A phenylalanine sits between a glycine and a pair of isoleucines in a loop of bacterial 50S ribosomal protein L29, the target of this design. Beside that greasy loop runs a helical surface rich in arginine and glutamine. The binder is a 92-residue helical minibinder. All structures and outcomes here come from computational prediction, and none has been measured in an experiment.

Target sequence: MSRFIGGSAGAMAREIAEGFIIVTQNTLRRFTPEELRQLQFEIDKLLTALRAEQSPTDDPLTVQKRNRKISRLTQVTQIVQTLLQQRRG

Starting binder sequence: SAERLRAAFAEARRRVRGYREQLEYLAEGAGSDGQRRVYRIVSRELKKLARQVDALERVLPGATPEQQELLLAGLRFIDAATEFLLEILASQ

Co-folded model of the target and the binder:
């Protein structure tokens, strides 16, 4: 049984971006360092793709939706990095 | 357009409702009374935001382009408030 919401790190990253799930430190508390790194890898892939989609001609709703996805992914990145740092010490 | 704005409202309503359902589950499993209290406070604030989404959406039928711009601004505010509440949860 996968610890990742959605069945895989990639599925979980997509759920985060779409704003379907809440992720707290408690959500990730029992993830191993390897699982946290896998999740971060998938988040980074999505961030790269989202930033590459940016266009000066995008309408305001498209820009808003993309910015919210980036914000959600960045927020979870901060949680992941905090947990990884705590475990190095 | 009015169709895209309607879809944005539906998406916002779905998101806020889903977050409230997740928070009720999290509150039942909270590890402390303090954590449970934060989850329930955030759920209550999301309920207020959900009512604001509903109130704004009722104005959308027949809205002029100027009214549509105001509705979009209101939705942007609600989305920002929702994301801020999630940041509070992330710090827990």

Each trial makes one or more swaps in the incumbent, the best design so far, and is compared with it. Swapped residues always belong to the binder.

Trial 1. Y39, in binder helix 2, only grazes target T24. What does Y39N do?

Prediction: The variant underperforms in silico and has no reliable bound pose. So faint a contact hardly explains the loss, though the large ring may support the binder's own fold in a way asparagine cannot.

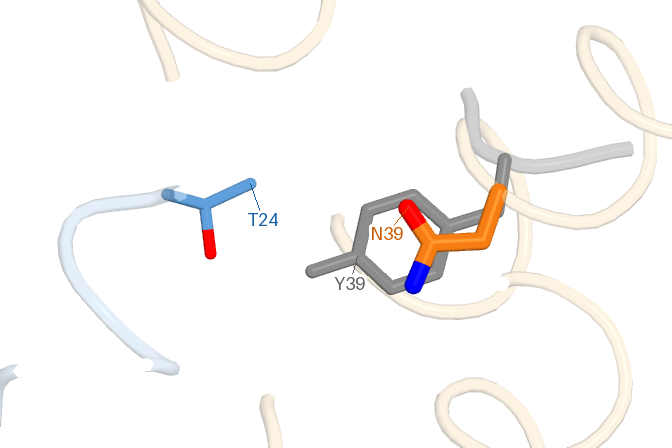
Y39N near target T24, with the old side chain in gray, the new one in orange and target residues in blue. In every panel, a dashed line is a polar contact in that particular model; the text goes by what most predictions agree on, which may be fewer bonds.

Trial 2. E83, in helix 3, lies against target R68 and forms a salt bridge with target R72. How does E83K fare?

Prediction: The modelled interaction gets much weaker, and the binder can no longer be placed with confidence. Lysine probably turns attraction to these arginines into repulsion.

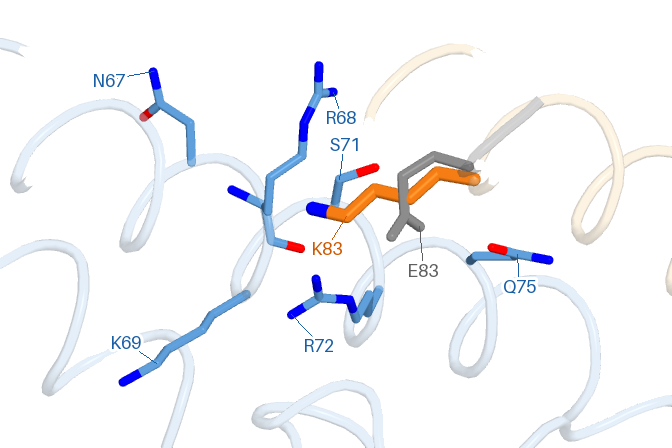
E83K overlaid on the earlier pose, with target R68, S71, R72 and Q75 among the residues drawn.

Trial 3. In helix 1, R4 forms a salt bridge with target D59, rests on L61 and hydrogen-bonds to T62. Q22 hydrogen-bonds to the backbone of target F20 and I22 while nestling against I21 and I22. What follows from R4Y with Q22A?

Prediction: This is a far poorer predicted binder, with no dependable pose. Tyrosine lacks the charge to pair with target D59, and alanine has no amide to offer the loop backbone. Either loss could be responsible.

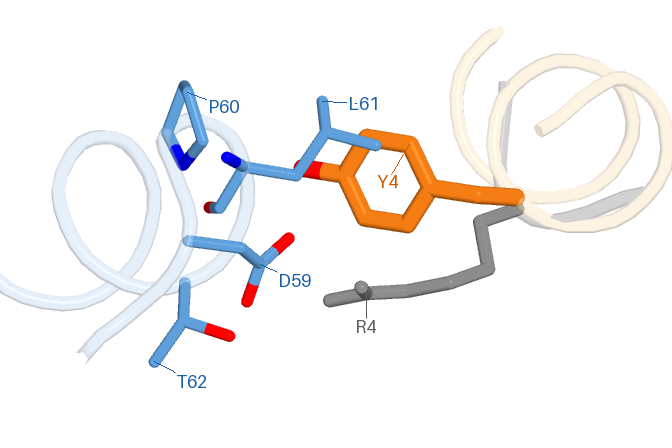
R4Y overlaid on the earlier pose, beside target D59, P60, L61 and T62.

Trial 4. L5, in helix 1, brushes target L61. What is the effect of L5M?

Prediction: The predicted effect is negative, and the pose becomes uncertain. Flexible methionine may fit less snugly than branched leucine, but the light original contact offers little explanation.

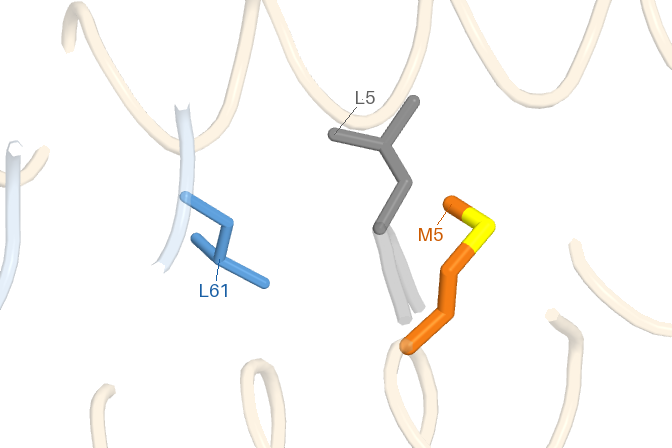
L5M beside target L61.

Trial 5. G31, in a binder loop, has no steady contact with the target, and E87, in helix 3, skims target Q75. How does G31E with E87Q compare?

Prediction: The pair outperforms in silico and becomes the incumbent. E31 forms a salt bridge with target R29, Q87 still only skims Q75, and binder R15 stops leaning on target R72. The new charge pair is the likelier cause, although this trial cannot separate the swaps.

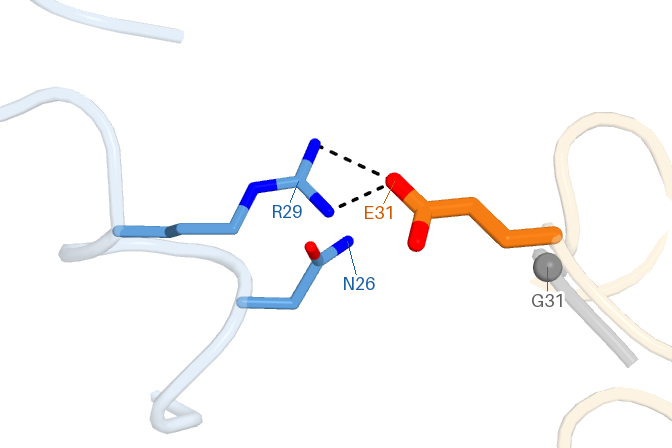
G31E with target N26 and R29.

Trial 6. A80, in helix 3, is at the edge of contact with target R68. What happens with A80D?

Prediction: The modelled interaction gets stronger, so D80 is carried forward. It forms a salt bridge with target R68. Binder R15 also settles back against target R72, and binder L86 gains a backbone hydrogen bond with target Q75. An added acid plausibly suits this positively charged stretch.

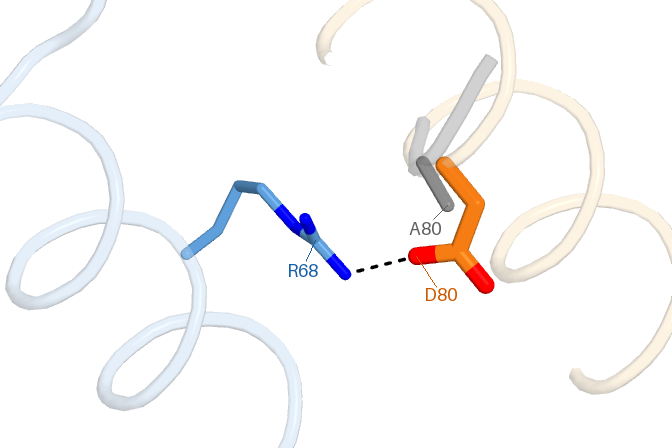
A80D next to target R68.

Trial 7. Q22 holds the backbone of target F20 and I22 and lies against I21 and I22, while its helix 1 neighbor L23 also presses on target I22. What comes of Q22K with L23H?

Prediction: The variant underperforms badly in silico, leaving no trustworthy pose. Lysine can donate hydrogen bonds but cannot accept them as glutamine does, and histidine is a more polar partner for isoleucine. Either or both may spoil the fit to the loop.

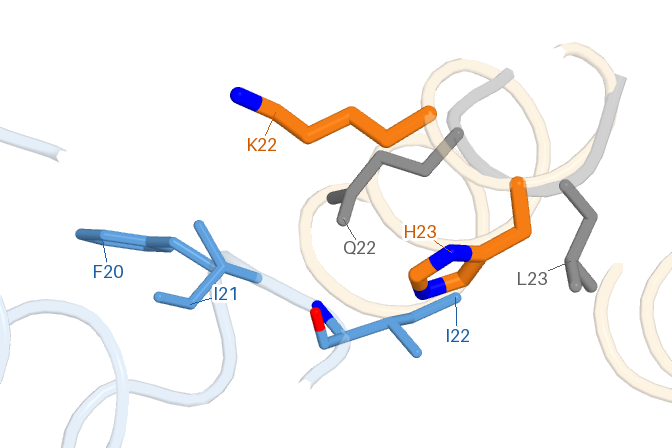
Q22K and L23H overlaid on the earlier pose, with target F20, I21 and I22.

Trial 8. D79, in helix 3, now only just reaches target Q64 and R68. What does D79E change?

Prediction: Predicted binding is about the same, and the incumbent stays. The longer acid hydrogen-bonds to target Q64 and forms a salt bridge with R68. Binder R15 gains hydrogen bonds to the backbone of target E18 and G19, while binder L86 loses its bond with target Q75. Added contacts need not add up to a net gain.

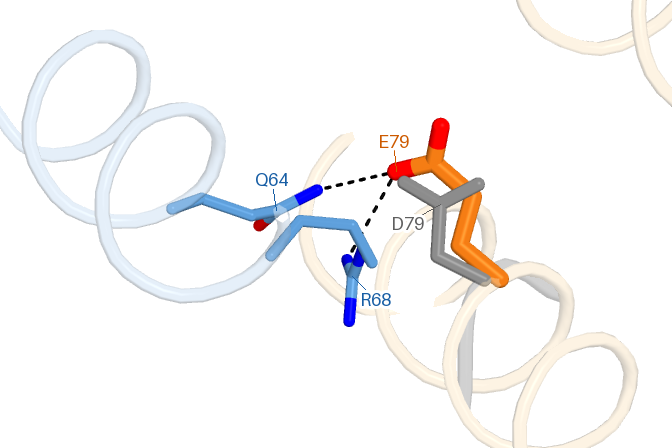
D79E with target Q64 and R68.

Trial 9. Loop residue E31 pairs with target R29, and D79 lightly touches target Q64 and R68. How do E31Y and D79Y fare together?

Prediction: The predicted effect is strongly negative. Y31 merely grazes target N26, and Y79 lies against R68. The salt bridge to target R29 is gone, as is the one from binder D80 to R68. Binder R15 trades its packing on target G19 and R72 for hydrogen bonds to the E18 and G19 backbone. Losing the charge pairs probably matters, but neither swap can be blamed alone.

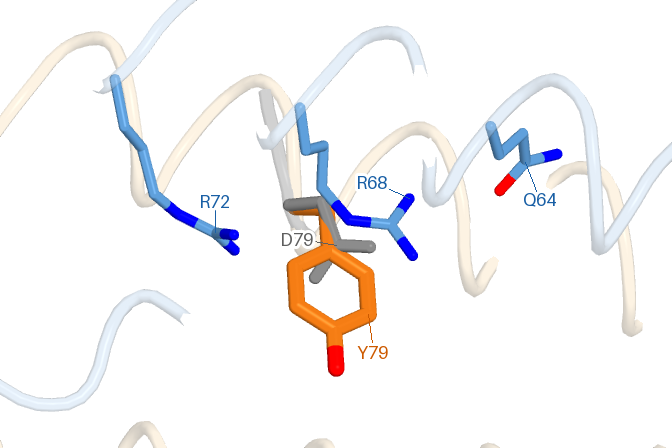
D79Y among target Q64, R68 and R72.

Trial 10. R15, in helix 1, rests against target G19 and R72, close to the latter's positive charge. What is the result of R15I?

Prediction: This is a better predicted binder and the new incumbent. I15 keeps the contact with target G19. Binder D79 gains a salt bridge with target R68, and binder R14 hydrogen-bonds to the backbone of target E18. Meanwhile, binder E11 leaves its salt bridge with target K65 and nears the like-charged E18, binder A8 loses target L61, and binder Y19 loses its hydrogen bond to target G19. Relief of repulsion from R72 may contribute, along with isoleucine's particular shape.

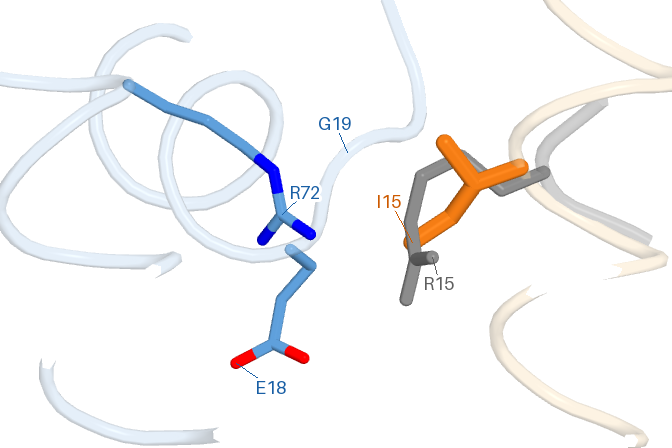
R15I with target E18, G19 and R72.

Trial 11. In helix 3, L75 brushes target Q64 and R68, while D79 now hydrogen-bonds to Q64 and lies against R68 in a salt bridge. What does L75F with D79E do?

Prediction: The modelled interaction gets weaker, and neither swap is kept. E79 preserves the aspartate's contacts, whereas F75 makes no steady contact with the target. Since D79E alone was neutral in an earlier incumbent, the bulky ring is the likelier culprit.

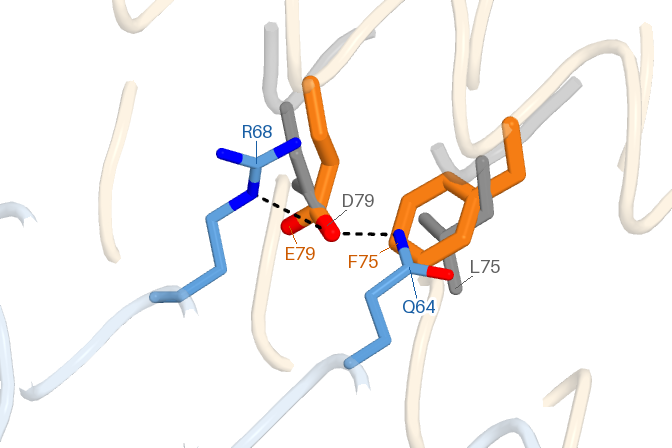
L75F and D79E near target Q64 and R68.

Trial 12. L72, in helix 3, sits against target P60 and L61, and S91, in the binder's terminal loop, grazes target Q25. How does L72I with S91P compare?

Prediction: The variant outperforms in silico and takes over as incumbent. I72 rests on target L61 but no longer on P60, and P91 still only grazes Q25. The contacts do not explain the gain. Proline might steady the tail or isoleucine might fit better, but neither is tested alone.

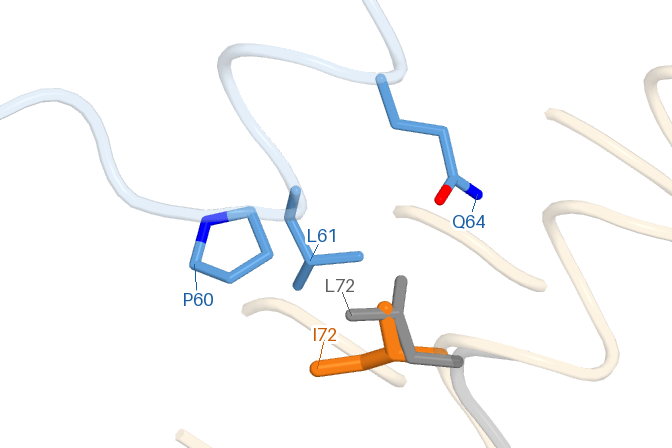
L72I with target P60, L61 and Q64.

Trial 13. I15, in helix 1, lies against target G19. What happens with I15L?

Prediction: The result is a much poorer predicted binder. L15 still touches target G19. Binder A8 takes over from R4 in packing against target L61, and binder E11 moves away from target E18. These shifts hardly account for so large a drop. Leucine is as uncharged as isoleucine, so removing arginine's charge is evidently not enough, and where the side chain branches seems to matter.

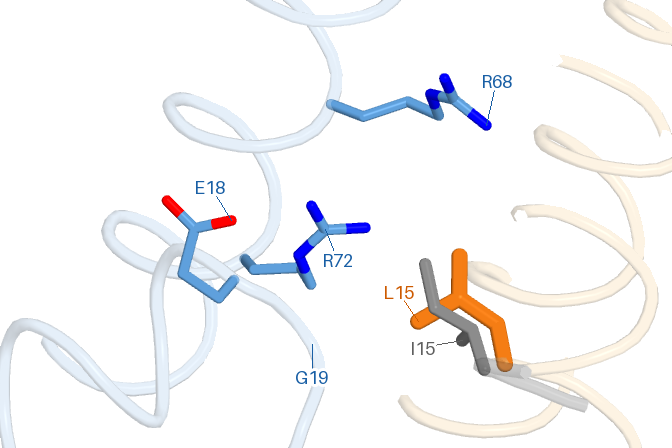
I15L with target E18, G19, R68 and R72.

Trial 14. Q87, in helix 3, makes only glancing contact with target Q75. What is the effect of Q87E?

Prediction: The modelled interaction is essentially unchanged, and Q87 stays. The restored glutamate touches target Q75 just as lightly. This indifference suggests that G31E supplied the gain in trial 5, although the surrounding design has since changed.

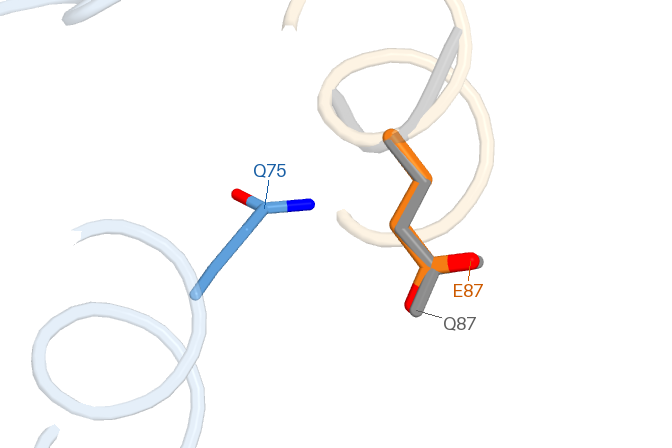
Q87E beside target Q75.

Trial 15. L89, in helix 3, presses against target I22. How does L89N fare?

Prediction: The predicted effect is sharply negative, and no convincing pose emerges. Small, polar asparagine probably cannot replace leucine as a hydrophobic cover for target I22.

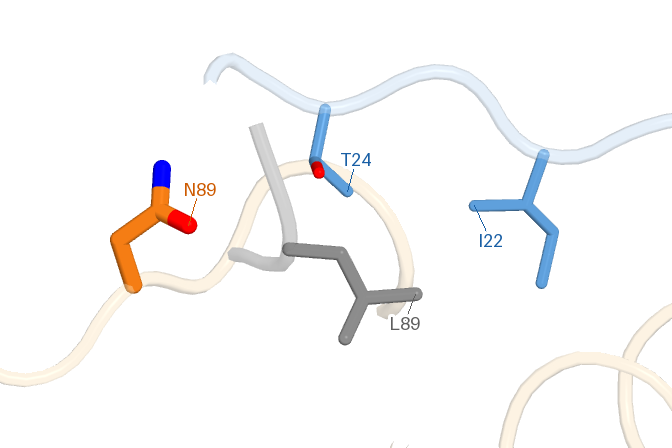
L89N overlaid on the earlier pose, near target I22 and T24.

Trial 16. D79 engages target Q64 and R68 through a hydrogen bond, packing and a salt bridge, while L86, further along helix 3, skims target Q75. What follows from D79E with L86K?

Prediction: The variant underperforms by a wide margin in silico. K86 brings a positive charge near target R72, and E79 is left just brushing R68. Given the earlier neutral result for D79E, repulsion from the lysine is the more plausible cause, echoing E83K.

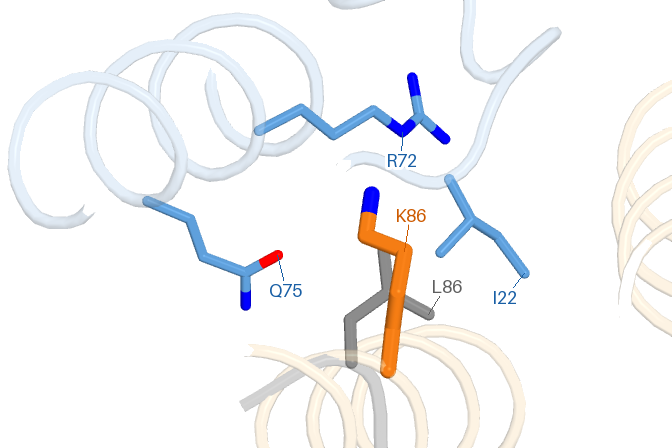
L86K with target I22, R72 and Q75.

Trial 17. Q22 hydrogen-bonds to the backbone of target F20 and I22 and touches I21 and I22, while L89 meets target I22 from helix 3. What do Q22I and L89F do together?

Prediction: The modelled interaction gets far weaker, with no credible pose. Isoleucine cannot make side-chain hydrogen bonds, and phenylalanine may be too bulky for leucine's place. A greasy loop apparently needs more than greasy partners, though the swaps cannot be judged separately.

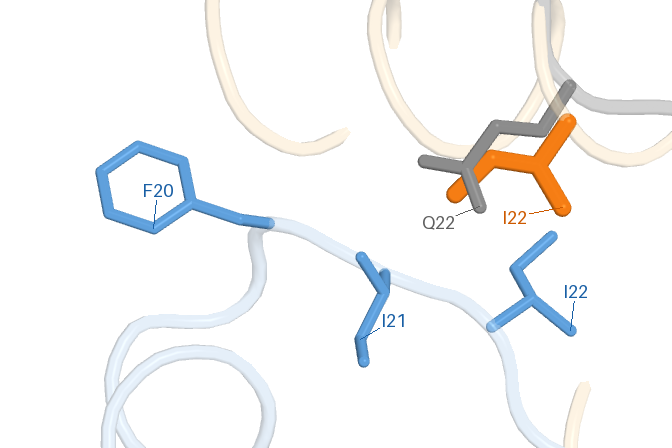
Q22I overlaid on the earlier pose, with target F20, I21 and I22.

The best design overall is the one from trial 12, carrying R15I, G31E, L72I, A80D, E87Q and S91P. It is a far better predicted binder than the start, and its interface is modelled with confidence.

Final binder sequence: SAERLRAAFAEARRIVRGYREQLEYLAEGAESDGQRRVYRIVSRELKKLARQVDALERVLPGATPEQQELLIAGLRFIDDATEFLLQILAPQ

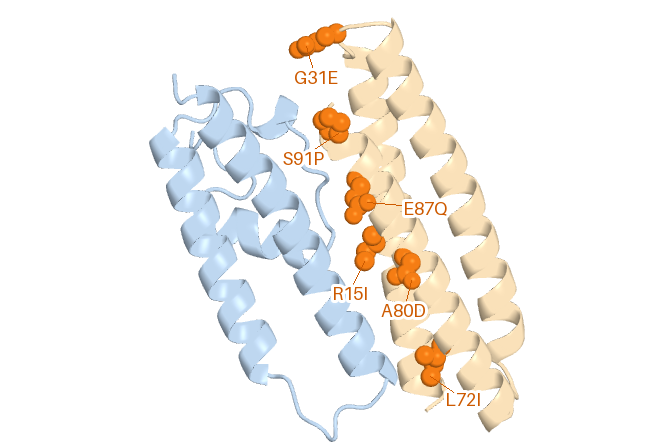
The whole final complex, with the target in pale blue, the binder in pale orange and side chains that differ from the start as orange spheres.

At the target's G19 to I22 loop, the predictions favor close hydrophobic packing from binder I15, Y19, L23 and L89, with Q22 hydrogen-bonding to the backbone. Position 15 prefers isoleucine to both arginine and leucine. Every variant replacing Q22 loses its pose, though each carries a second swap.

Facing the target's arginines, the predictions favor acids at binder positions 31, 79, 80 and 83. In the final model, E31 pairs with target R29, D79 with R68, and E83 hydrogen-bonds to S71 and Q75. D80 helps when introduced, although its salt bridge is absent from the final interface. Around target L61, binder L5 and I72 supply branched hydrophobic surfaces, while R4 pairs with target D59.

The predictions disfavor positive charge near target R68 and R72, a polar residue at binder position 89, and replacing Y39 with asparagine or L5 with methionine. Designs with new aromatic rings at binder positions 4, 31, 75, 79 or 89 also fare worse, though none of those swaps is tested alone.